Antibody variants against a BrnT family toxin

The target is a bacterial toxin of the BrnT family, possibly a single domain of it, and the binder is an antibody Fv.

Target sequence: MKRQSDFEWDSEKDKSNQKKHGVSFALAQLAFLDEHRVILEDLEHSRDEKRYYCLGRIADGIMTVRFTYRQDKIKIIGAGYWRKGKQIYERENKIHG

Starting antibody: VH: QVQLQQWGAGLLKPSETLSLTCAVYGGSFKDYSISWIRQPPGKGLEWIGEIDQSGDSNYNPSLKSRVTMSVDTSKNQFSLKVSSVTAADTAVYFCARIDLILSLIAVWGKGTTVTVSS VL: QSVLTQPPSASGTPGQRVSISCSGSSSLLEINVVWWYQQLPGTAPKLLIFLNDVRPSGVPDRFSGSKSGTSASLAISGLRSEDEADYYCAAYDKSQSQTVFGTGTKVTVL

Folding the sequences together gives this model.
């Protein structure tokens, strides 16, 4: 398995995400540090390029981060606090923890 | 909570084989591998190598001829062997979990002190 | 054989700012991210900074990181006695498939 080593994102999408959801993509990086993060493929939006969710704990809540893999980088394409993502995170970690 | 527990022989004679084991509790195997790092008394950290769940491994070239890492996936246990030890192998040996998504070492074991008598 | 070079020591009085440099080759630092560890005496290293400048939850905001070109830096503002420790930078050298640790810096609080 290839190691990922860095993050990237479109600066205009980051600005839009901050306006819409109150979350910067810089903050969203912290979701990946959560040792109990859950990574799922977004089957509804995976067409020519597979898309994923990272569900990870940030200081005050469970963040849902939309991303894709680009070579050795993680491209963040959206981030926010979704009730469904929180529910999945809690269910998966209750079973494993 | 992800935890790493280490054990193995702490006192060796020259020419013996150092053998250490690291057990991983909690967390997911799919997103990480294990690194071995050592630290001689009063000195800095030296990376020994890393190994994933499939046994795919990378070694520090200066140690590669004497080092073997292995994994027992049924027990979530990782092992380190260093053959033909000398006093220069005296160190604290750490296992640590590599986050393959972040490409970083975030969780460390407490370390095992290994002394090679002169 | 990649090397990350740090000053062997740094010191300050409580409340001062201490900075620690981490220098490496372009093949190591220009294309790879840097992380930092704090190692208190007799303990294992603890992650302090990752992705050059991102602070994990629970790490005080007086710790900050930066990277420019072939150099990275860790800064400790508002120095406290509990910050007396060894500090290591690290990076993954993609070209060699190796983790590289810095030479280490002992921070002394005067």
């Amino acid at each position: 398995m290839k190691r990922q080593s860095d993050f990237e994102w479109d600066s205009e999408k980051d600005k839009s995400n901050q306006k819409k959801h109150g979350v910067s993509f810089a903050l969203a990086q912290l979701a990946f540090l959560d040792e109990h993060r859950v990574i799922l493929e977004d089957l509804e939006h995976s067409r020519d390029e597979k898309r994923y969710y990272c569900l990870g704990r940030i200081a005050d809540g469970i963040m849902t981060v939309r991303f894709t893999y680009r070579q050795d980088k993680i491209k963040i394409i959206g981030a926010g606090y979704w009730r469904k993502g929180k529910q999945i995170y809690e269910r998966e970690n209750k079973i494993h923890g | 909570q992800v935890q790493l527990q280490q054990w193995g022989a702490g006192l060796l004679k020259p020419s013996e084989t150092l053998s250490l084991t690291c057990a991983v509790y909690g967390g997911s195997f799919k997103d990480y591998s294990i690194s071995w790092i050592r630290q001689p008394p009063g000195k800095g950290l030296e990376w020994i190598g890393e190994i994933d769940q499939s046994g795919d491994s990378n070694y520090n070239p200066s140690l590669k001829s004497r080092v073997t890492m292995s994994v027992d996936t049924s027990k979530n246990q990782f092992s380190l062997k260093v053959s033909s030890v000398t006093a220069a192998d005296t160190a604290v040996y750490f296992c640590a979990r590599i986050d393959l998504i972040l490409s970083l070492i975030a969780v460390w074991g407490k370390g095992t002190t290994v002394t090679v008598s002169s | 054989q990649s090397v990350l070079t740090q000053p062997p020591s740094a010191s300050g009085t409580p409340g001062q700012r201490v900075s620690i440099s981490c220098s490496g080759s372009s093949s190591l630092l220009e294309i790879n991210v840097v992380w930092w560890y704090q190692q208190l005496p007799g303990t294992a290293p603890k992650l302090l900074i990752f992705l050059n400048d991102v602070r994990p939850s629970g790490v005080p905001d007086r710790f900050s990181g930066s990277k420019s070109g072939t150099s990275a830096s860790l800064a400790i503002s508002g120095l406290r006695s509990e910050d007396e420790a060894d500090y290591y930078c690290a990076a993954y050298d993609k070209s060699q498939s190796q983790t590289v640790f810095g030479t280490g810096t002992k921070v002394t609080v005067l």

The site combines an N-terminal stretch (Met1 to Phe7), a largely hydrophobic helical patch (Gln29, Leu30, Phe32, Leu33), a loop bearing Glu35 and Arg37, and strand residues including Ile39, Tyr69 and Ile74.

Antibody residues are marked VH or VL, and unmarked residues are the target's. Numbering is sequential along each chain. Each step alters the template, meaning the best design so far. All structures and binding effects are computed, not measured.

Step 1. VH Ser103, in CDR-H3, hydrogen-bonds to Arg3, lies against Arg3 and Ser5, and pairs backbones with Gln4. Does VH Ser103Tyr make the antibody stick better? Prediction: No, it makes binding far worse, and the template stays. The variant cannot be placed reliably, so its contacts are unknown. An aromatic ring probably needs more room than this close approach allows.

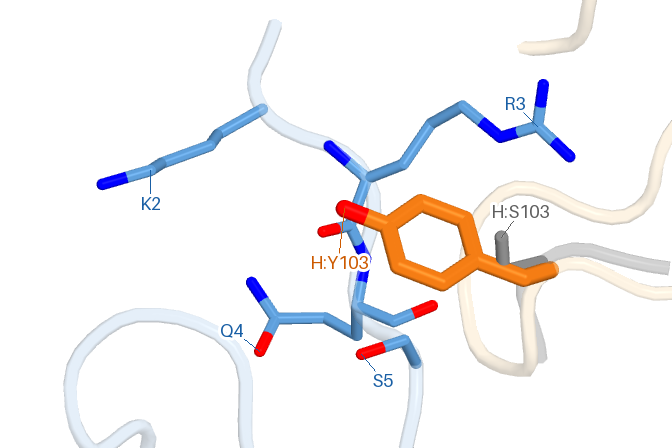
VH Ser103Tyr is overlaid on the template's pose beside Lys2 to Ser5, with the old side chain gray, the new one orange and target residues blue. Only one of the repeated predictions is pictured each time, with dashes for its possible hydrogen bonds; a bond that most other predictions lack is treated as absent in the text.

Step 2. VL Val33, in CDR-L1, rests against Asp6. What is the binding outcome of VL Val33Tyr? Prediction: Impaired binding, so valine remains. No dependable arrangement of the complex emerges, leaving crowding near Asp6 as only a plausible explanation.

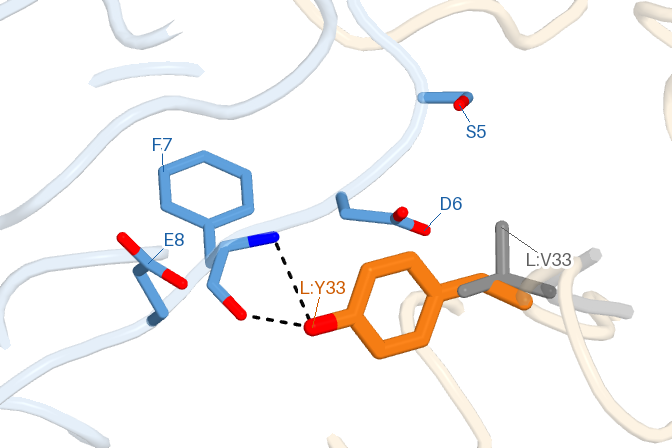
VL Val33Tyr is shown with Ser5, Asp6, Phe7 and Glu8.

Step 3. VL Ile31 has no lasting target contact, while VL Leu51, in CDR-L2, touches Phe7 and Gln29. How does a variant with VL Ile31Gly and VL Leu51Gln compare in affinity? Prediction: It outperforms the template and replaces it. The glycine makes no stable contact, and the glutamine keeps Phe7 but leaves Gln29. VH Ser103 gains a hydrogen bond to the Gln4 backbone, and VL Leu47 meets Leu33. A polar side chain may suit the neighbourhood of Asp6, but neither change can be credited alone.

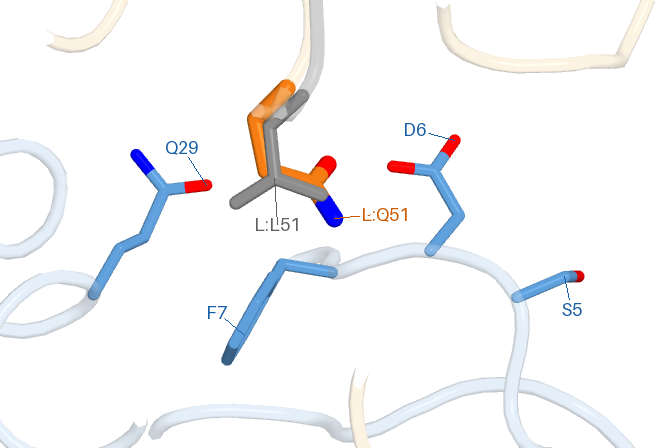
VL Leu51Gln is shown with Ser5, Asp6, Phe7 and Gln29.

Step 4. VH Leu104, in CDR-H3, only grazes Arg3. After VH Leu104Phe, does the antibody attach better? Prediction: No, it attaches less well, and the change is dropped. The ring reaches Leu33, a contact that does not explain the decline. Its bulk may disturb the loop.

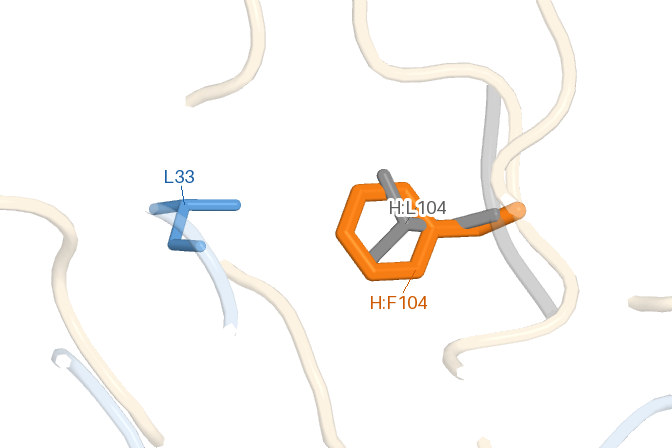
VH Leu104Phe is shown with Leu33.

Step 5. VH Asp99, in CDR-H3, forms a salt bridge with Arg37. Would VH Asp99Pro be worth keeping? Prediction: Not especially; binding barely changes, and the template stands. Proline merely brushes Glu35 and Arg37. VH Ser28 loses its bond to the Arg37 backbone, and VH Phe29 leaves Glu35 and Arg37. Meanwhile, VH Arg97 gains a salt bridge with Glu35 and VH Ile101 reaches Tyr69, which may offset the losses.

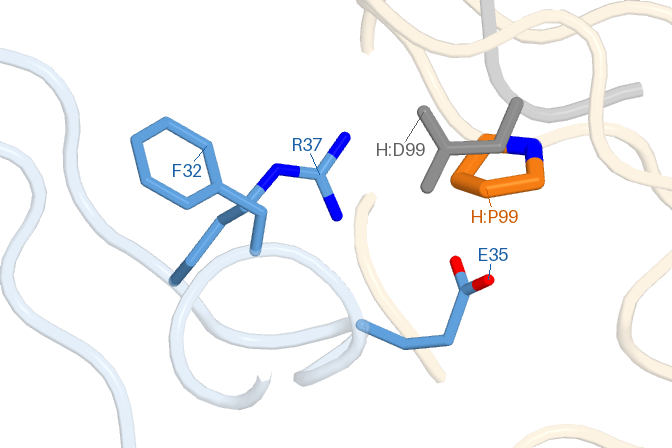
VH Asp99Pro is shown with Phe32, Glu35 and Arg37.

Step 6. VH Ser28, in CDR-H1, hydrogen-bonds to the backbone of Glu35 and Arg37, while VH Asp52, in CDR-H2, skims Met1. Do VH Ser28His and VH Asp52Ile make the antibody stick better? Prediction: No, binding stays roughly where it was, and neither is kept. Histidine lies against His36 and hydrogen-bonds to Asn93, and isoleucine settles on Met1. The new contacts seem worth about as much as the old.

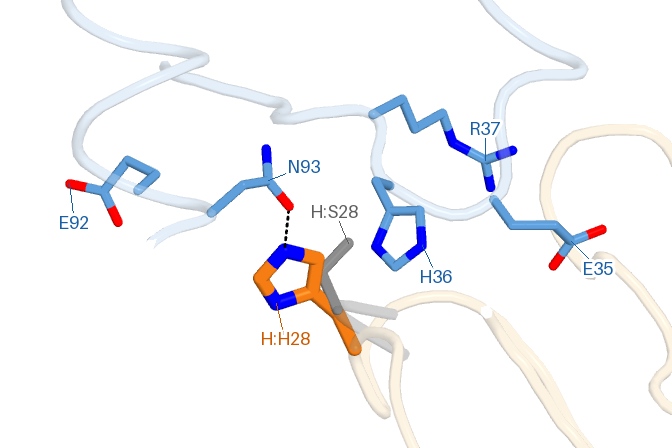
VH Ser28His is shown with Glu35, His36, Arg37 and Asn93.

Step 7. VH Phe29, in CDR-H1, leans on Glu35 and Arg37. What does VH Phe29Asp do to binding? Prediction: Essentially unchanged binding, so the template stays. Aspartate finds no steady partner, and VH Ser28 loses its bond to the Arg37 backbone. These CDR-H1 contacts appear to contribute little.

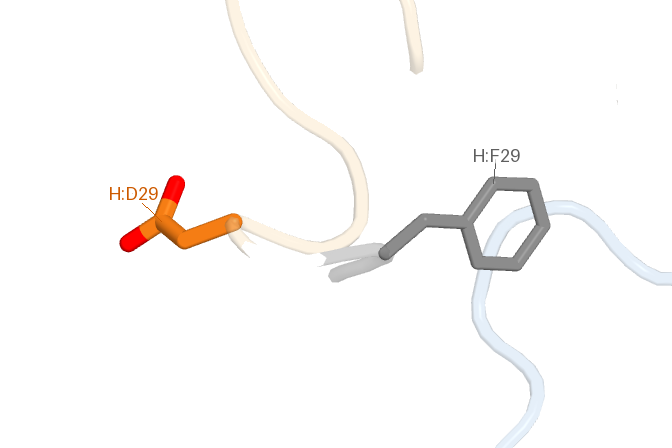
VH Phe29Asp is shown with the earlier antibody overlaid on the new pose and no target residue near enough to draw.

Step 8. VH Ile101, in CDR-H3, sits among Phe32, Arg37, Ile39 and Ile74. How does the VH Ile101Leu variant compare in affinity? Prediction: It outperforms the template and is carried forward. Leucine keeps Phe32, Arg37 and Ile74, gives up Ile39, and reaches Met1 and Tyr69. VH Arg97 also gains a salt bridge with Glu35. Leucine is the same size but branches farther from the backbone, which probably fits this hydrophobic pocket better.

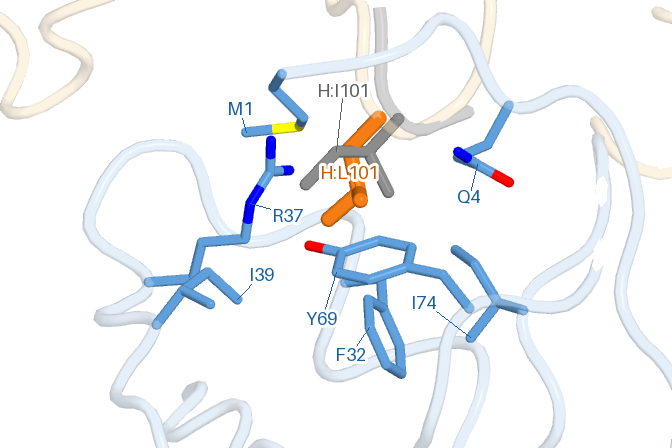
VH Ile101Leu is shown with Met1, Phe32, Arg37, Ile39, Tyr69 and Ile74.

Step 9. Next along the loop, VH Leu102 nestles against Phe7, Phe32 and Leu33. After VH Leu102His, does the antibody attach better? Prediction: No, it attaches less well, and leucine stays. Histidine keeps Phe7 and Phe32 and hydrogen-bonds to the Phe32 backbone, but loses Leu33. Despite some contacts gained elsewhere, a polar ring seems a poor substitute on this oily patch.

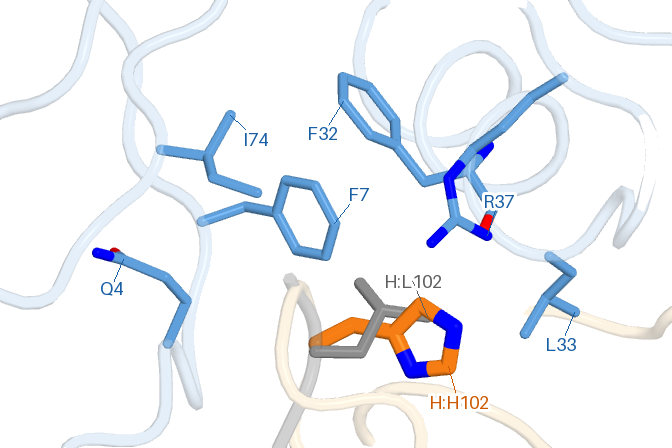
VH Leu102His is shown with target residues including Phe7, Phe32 and Leu33.

Step 10. In the current template, VH Ser103 hydrogen-bonds to Arg3 and the Gln4 backbone and touches Ser5. Would VH Ser103Tyr be worth keeping here? Prediction: No, binding declines sharply, and the template stands. Tyrosine lies against Lys2, Arg3 and Gln4 without serine's hydrogen bonds. New contacts form nearby, but VH Glu50 loses its salt bridge with Arg3, and VH Leu100 loses its hold on Arg3 and Gln4. The ring probably displaces the N-terminal stretch, which would also fit step 1.

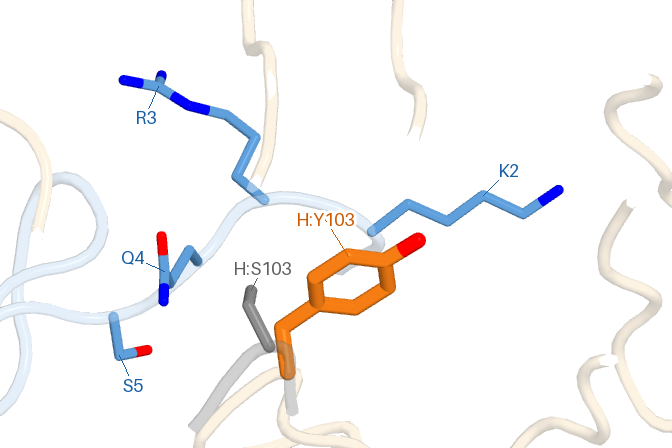
VH Ser103Tyr is shown with Lys2, Arg3, Gln4 and Ser5.

Step 11. VH Asp56, in CDR-H2, makes no persistent target contact. Does VH Asp56Asn make the antibody stick better? Prediction: Yes, it improves binding, and this variant becomes the template. Asparagine has no steady partner either, so contacts do not explain the gain. Removing a negative charge might act indirectly.

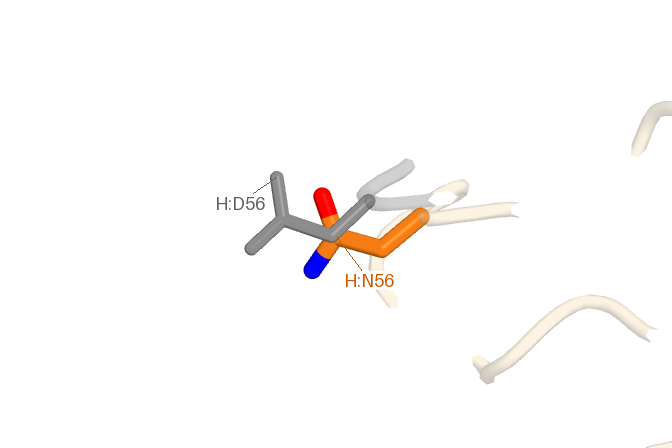
VH Asp56Asn is shown with no target residue close enough to draw.

Step 12. VH Ser28 now only brushes Glu35. What is the binding outcome of VH Ser28Asp? Prediction: Roughly unchanged binding, so serine remains. Aspartate lightly touches Glu35 and His36, and the salt bridge between VH Arg97 and Glu35 disappears. That suggests the bridge is dispensable, at least here.

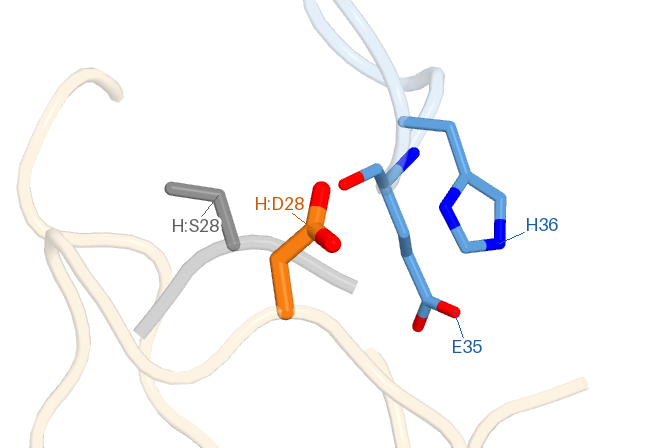
VH Ser28Asp is shown with Glu35 and His36.

Step 13. VH Ile98, in CDR-H3, grazes Arg3, and VL Val54, in CDR-L2, rests on Leu30. How does a variant with VH Ile98Phe and VL Val54Ala compare in affinity? Prediction: It falls short of the template and is set aside. Phenylalanine makes no lasting contact, and alanine leaves Leu30 and just reaches Gln29. VH Leu100 loses its backbone bond to Gln4, VH Ser103 its hydrogen bond to Arg3, and VL Tyr92 its packing against Arg3. A distorted CDR-H3, poorer coverage of the helix, or both could be responsible.

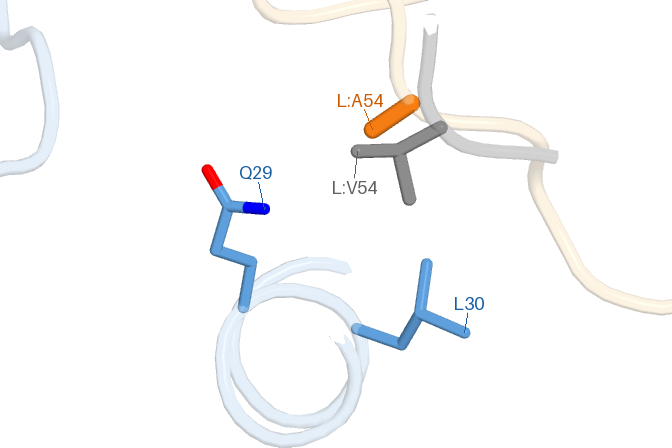
VL Val54Ala is shown with Gln29 and Leu30.

Step 14. In CDR-H3, VH Arg97 and VH Asp99 form salt bridges with Glu35 and Arg37, respectively. After VH Arg97Lys and VH Asp99Trp, does the antibody attach better? Prediction: No, it attaches far less well, and both are dropped. Lysine preserves the Glu35 bridge, while tryptophan trades charge pairing for packing against Phe32 and Arg37. VH Leu100 loses its bond to Gln4, VH Leu101 leaves Arg37, and VH Leu102 leaves Phe32. Since proline is tolerated in step 5, bulk is a likelier cause than the missing bridge, although the lysine may contribute.

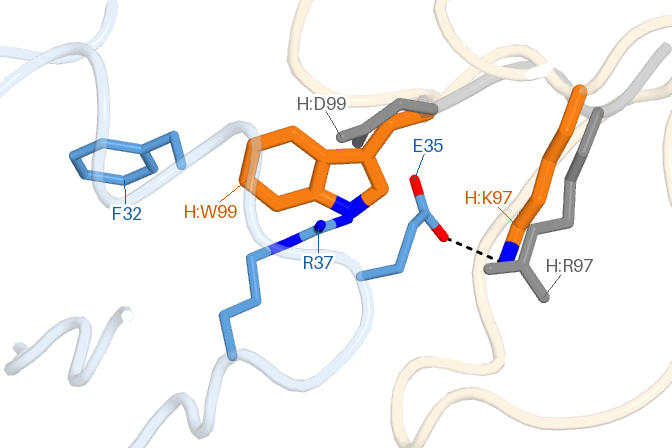
VH Arg97Lys and VH Asp99Trp are shown with Phe32, Glu35 and Arg37.

Step 15. VH Tyr32, in CDR-H1, has no stable target contact, while VL Pro56, in CDR-L2, lies against Leu33. Would VH Tyr32Leu with VL Pro56Asp be worth keeping? Prediction: No, binding declines greatly, and the template stays. Aspartate still touches Leu33, but VH Arg97 loses its Glu35 bridge and VH Ser103 a hydrogen bond to the Gln4 backbone. A charge against leucine may be costly, or the tyrosine may support neighbouring loops; this pair cannot separate the effects.

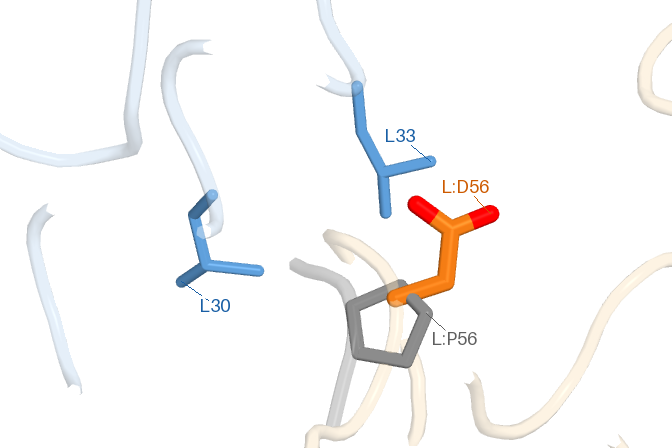
VL Pro56Asp is shown with Leu30 and Leu33.

Step 16. VH Leu100 rests on Arg3 and pairs backbones with Gln4, while VH Leu101 contacts Phe32, Arg37, Tyr69 and Ile74. Do VH Leu100Gln and VH Leu101Val make the antibody stick better? Prediction: No, they make binding far worse, and both leucines stay. Glutamine only skims Met1, Lys2 and Gln4, valine no longer reaches Tyr69 or Ile74, and VH Arg97 loses its Glu35 bridge. A looser grip on the N-terminal stretch and an underfilled pocket are both plausible causes.

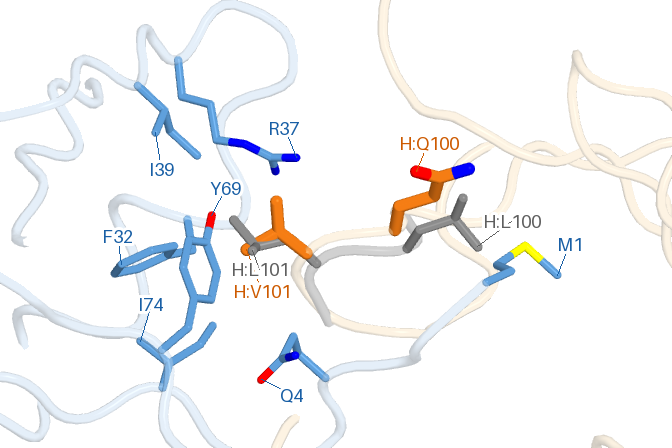
VH Leu100Gln and VH Leu101Val are shown with Met1, Gln4, Phe32, Arg37, Tyr69 and Ile74.

Step 17. The framework residue VL Phe50 covers Gln29, Leu30 and Leu33. What does VL Phe50Thr do to binding? Prediction: Impaired binding, so phenylalanine remains. Threonine retains only Leu33. VL Val33 gains Ser5, but VL Gln51 loses a hydrogen bond to Asp6 and VL Val54 leaves Leu30. A small polar side chain probably cannot span the helix as the ring does.

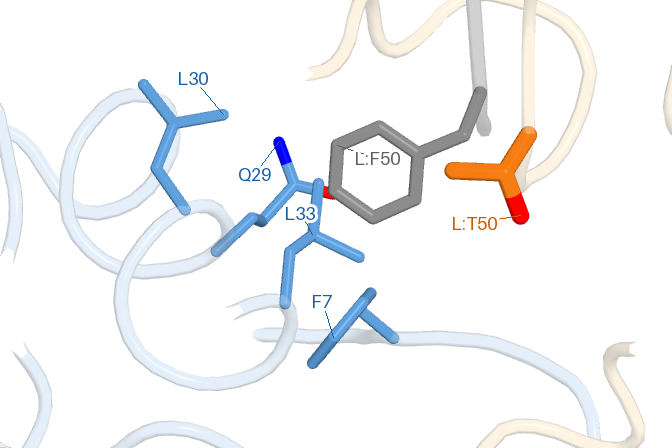
VL Phe50Thr is shown with Phe7, Gln29, Leu30 and Leu33.

The best design overall is the template from step 11, carrying VL Ile31Gly, VL Leu51Gln, VH Ile101Leu and VH Asp56Asn. It is predicted to bind far better than the starting antibody, and its interface is modelled with confidence.

Final antibody: VH: QVQLQQWGAGLLKPSETLSLTCAVYGGSFKDYSISWIRQPPGKGLEWIGEIDQSGNSNYNPSLKSRVTMSVDTSKNQFSLKVSSVTAADTAVYFCARIDLLLSLIAVWGKGTTVTVSS VL: QSVLTQPPSASGTPGQRVSISCSGSSSLLEGNVVWWYQQLPGTAPKLLIFQNDVRPSGVPDRFSGSKSGTSASLAISGLRSEDEADYYCAAYDKSQSQTVFGTGTKVTVL

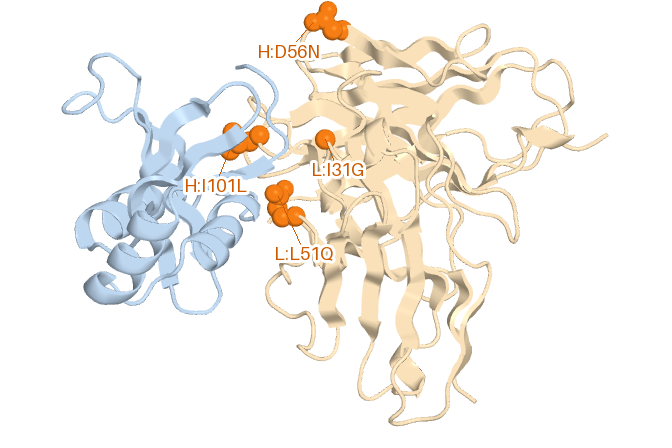
The final complex is shown with the target pale blue, the antibody pale orange and side chains that differ from the start as orange spheres.

The predictions favor an interface built around CDR-H3. Along the N-terminal stretch, they favor leucine at VH 100 and a small, hydrogen-bonding serine at VH 103, both pairing with the Gln4 backbone, while VH Glu50 and VL Tyr92 hold Arg3. Leucine is preferred to isoleucine at VH 101, among Phe32, Tyr69 and Ile74, and to histidine at VH 102, against Phe7, Phe32 and Leu33.

Over the helix, they favor an aromatic ring at VL 50 and, less certainly, nonpolar side chains at VL 54 and VL 56. Near Asp6, they favor compact valine at VL 33. Glutamine at VL 51 and glycine at VL 31 are supported only as a pair, and asparagine at VH 56 helps for no evident contact reason. VH 28 and VH 29 tolerate the changes tried, and the salt bridges to Glu35 and Arg37 each appear expendable. The predictions weigh against adding aromatic bulk to CDR-H3 or VL 33, and against shrinking the side chains on the hydrophobic patch or making them polar.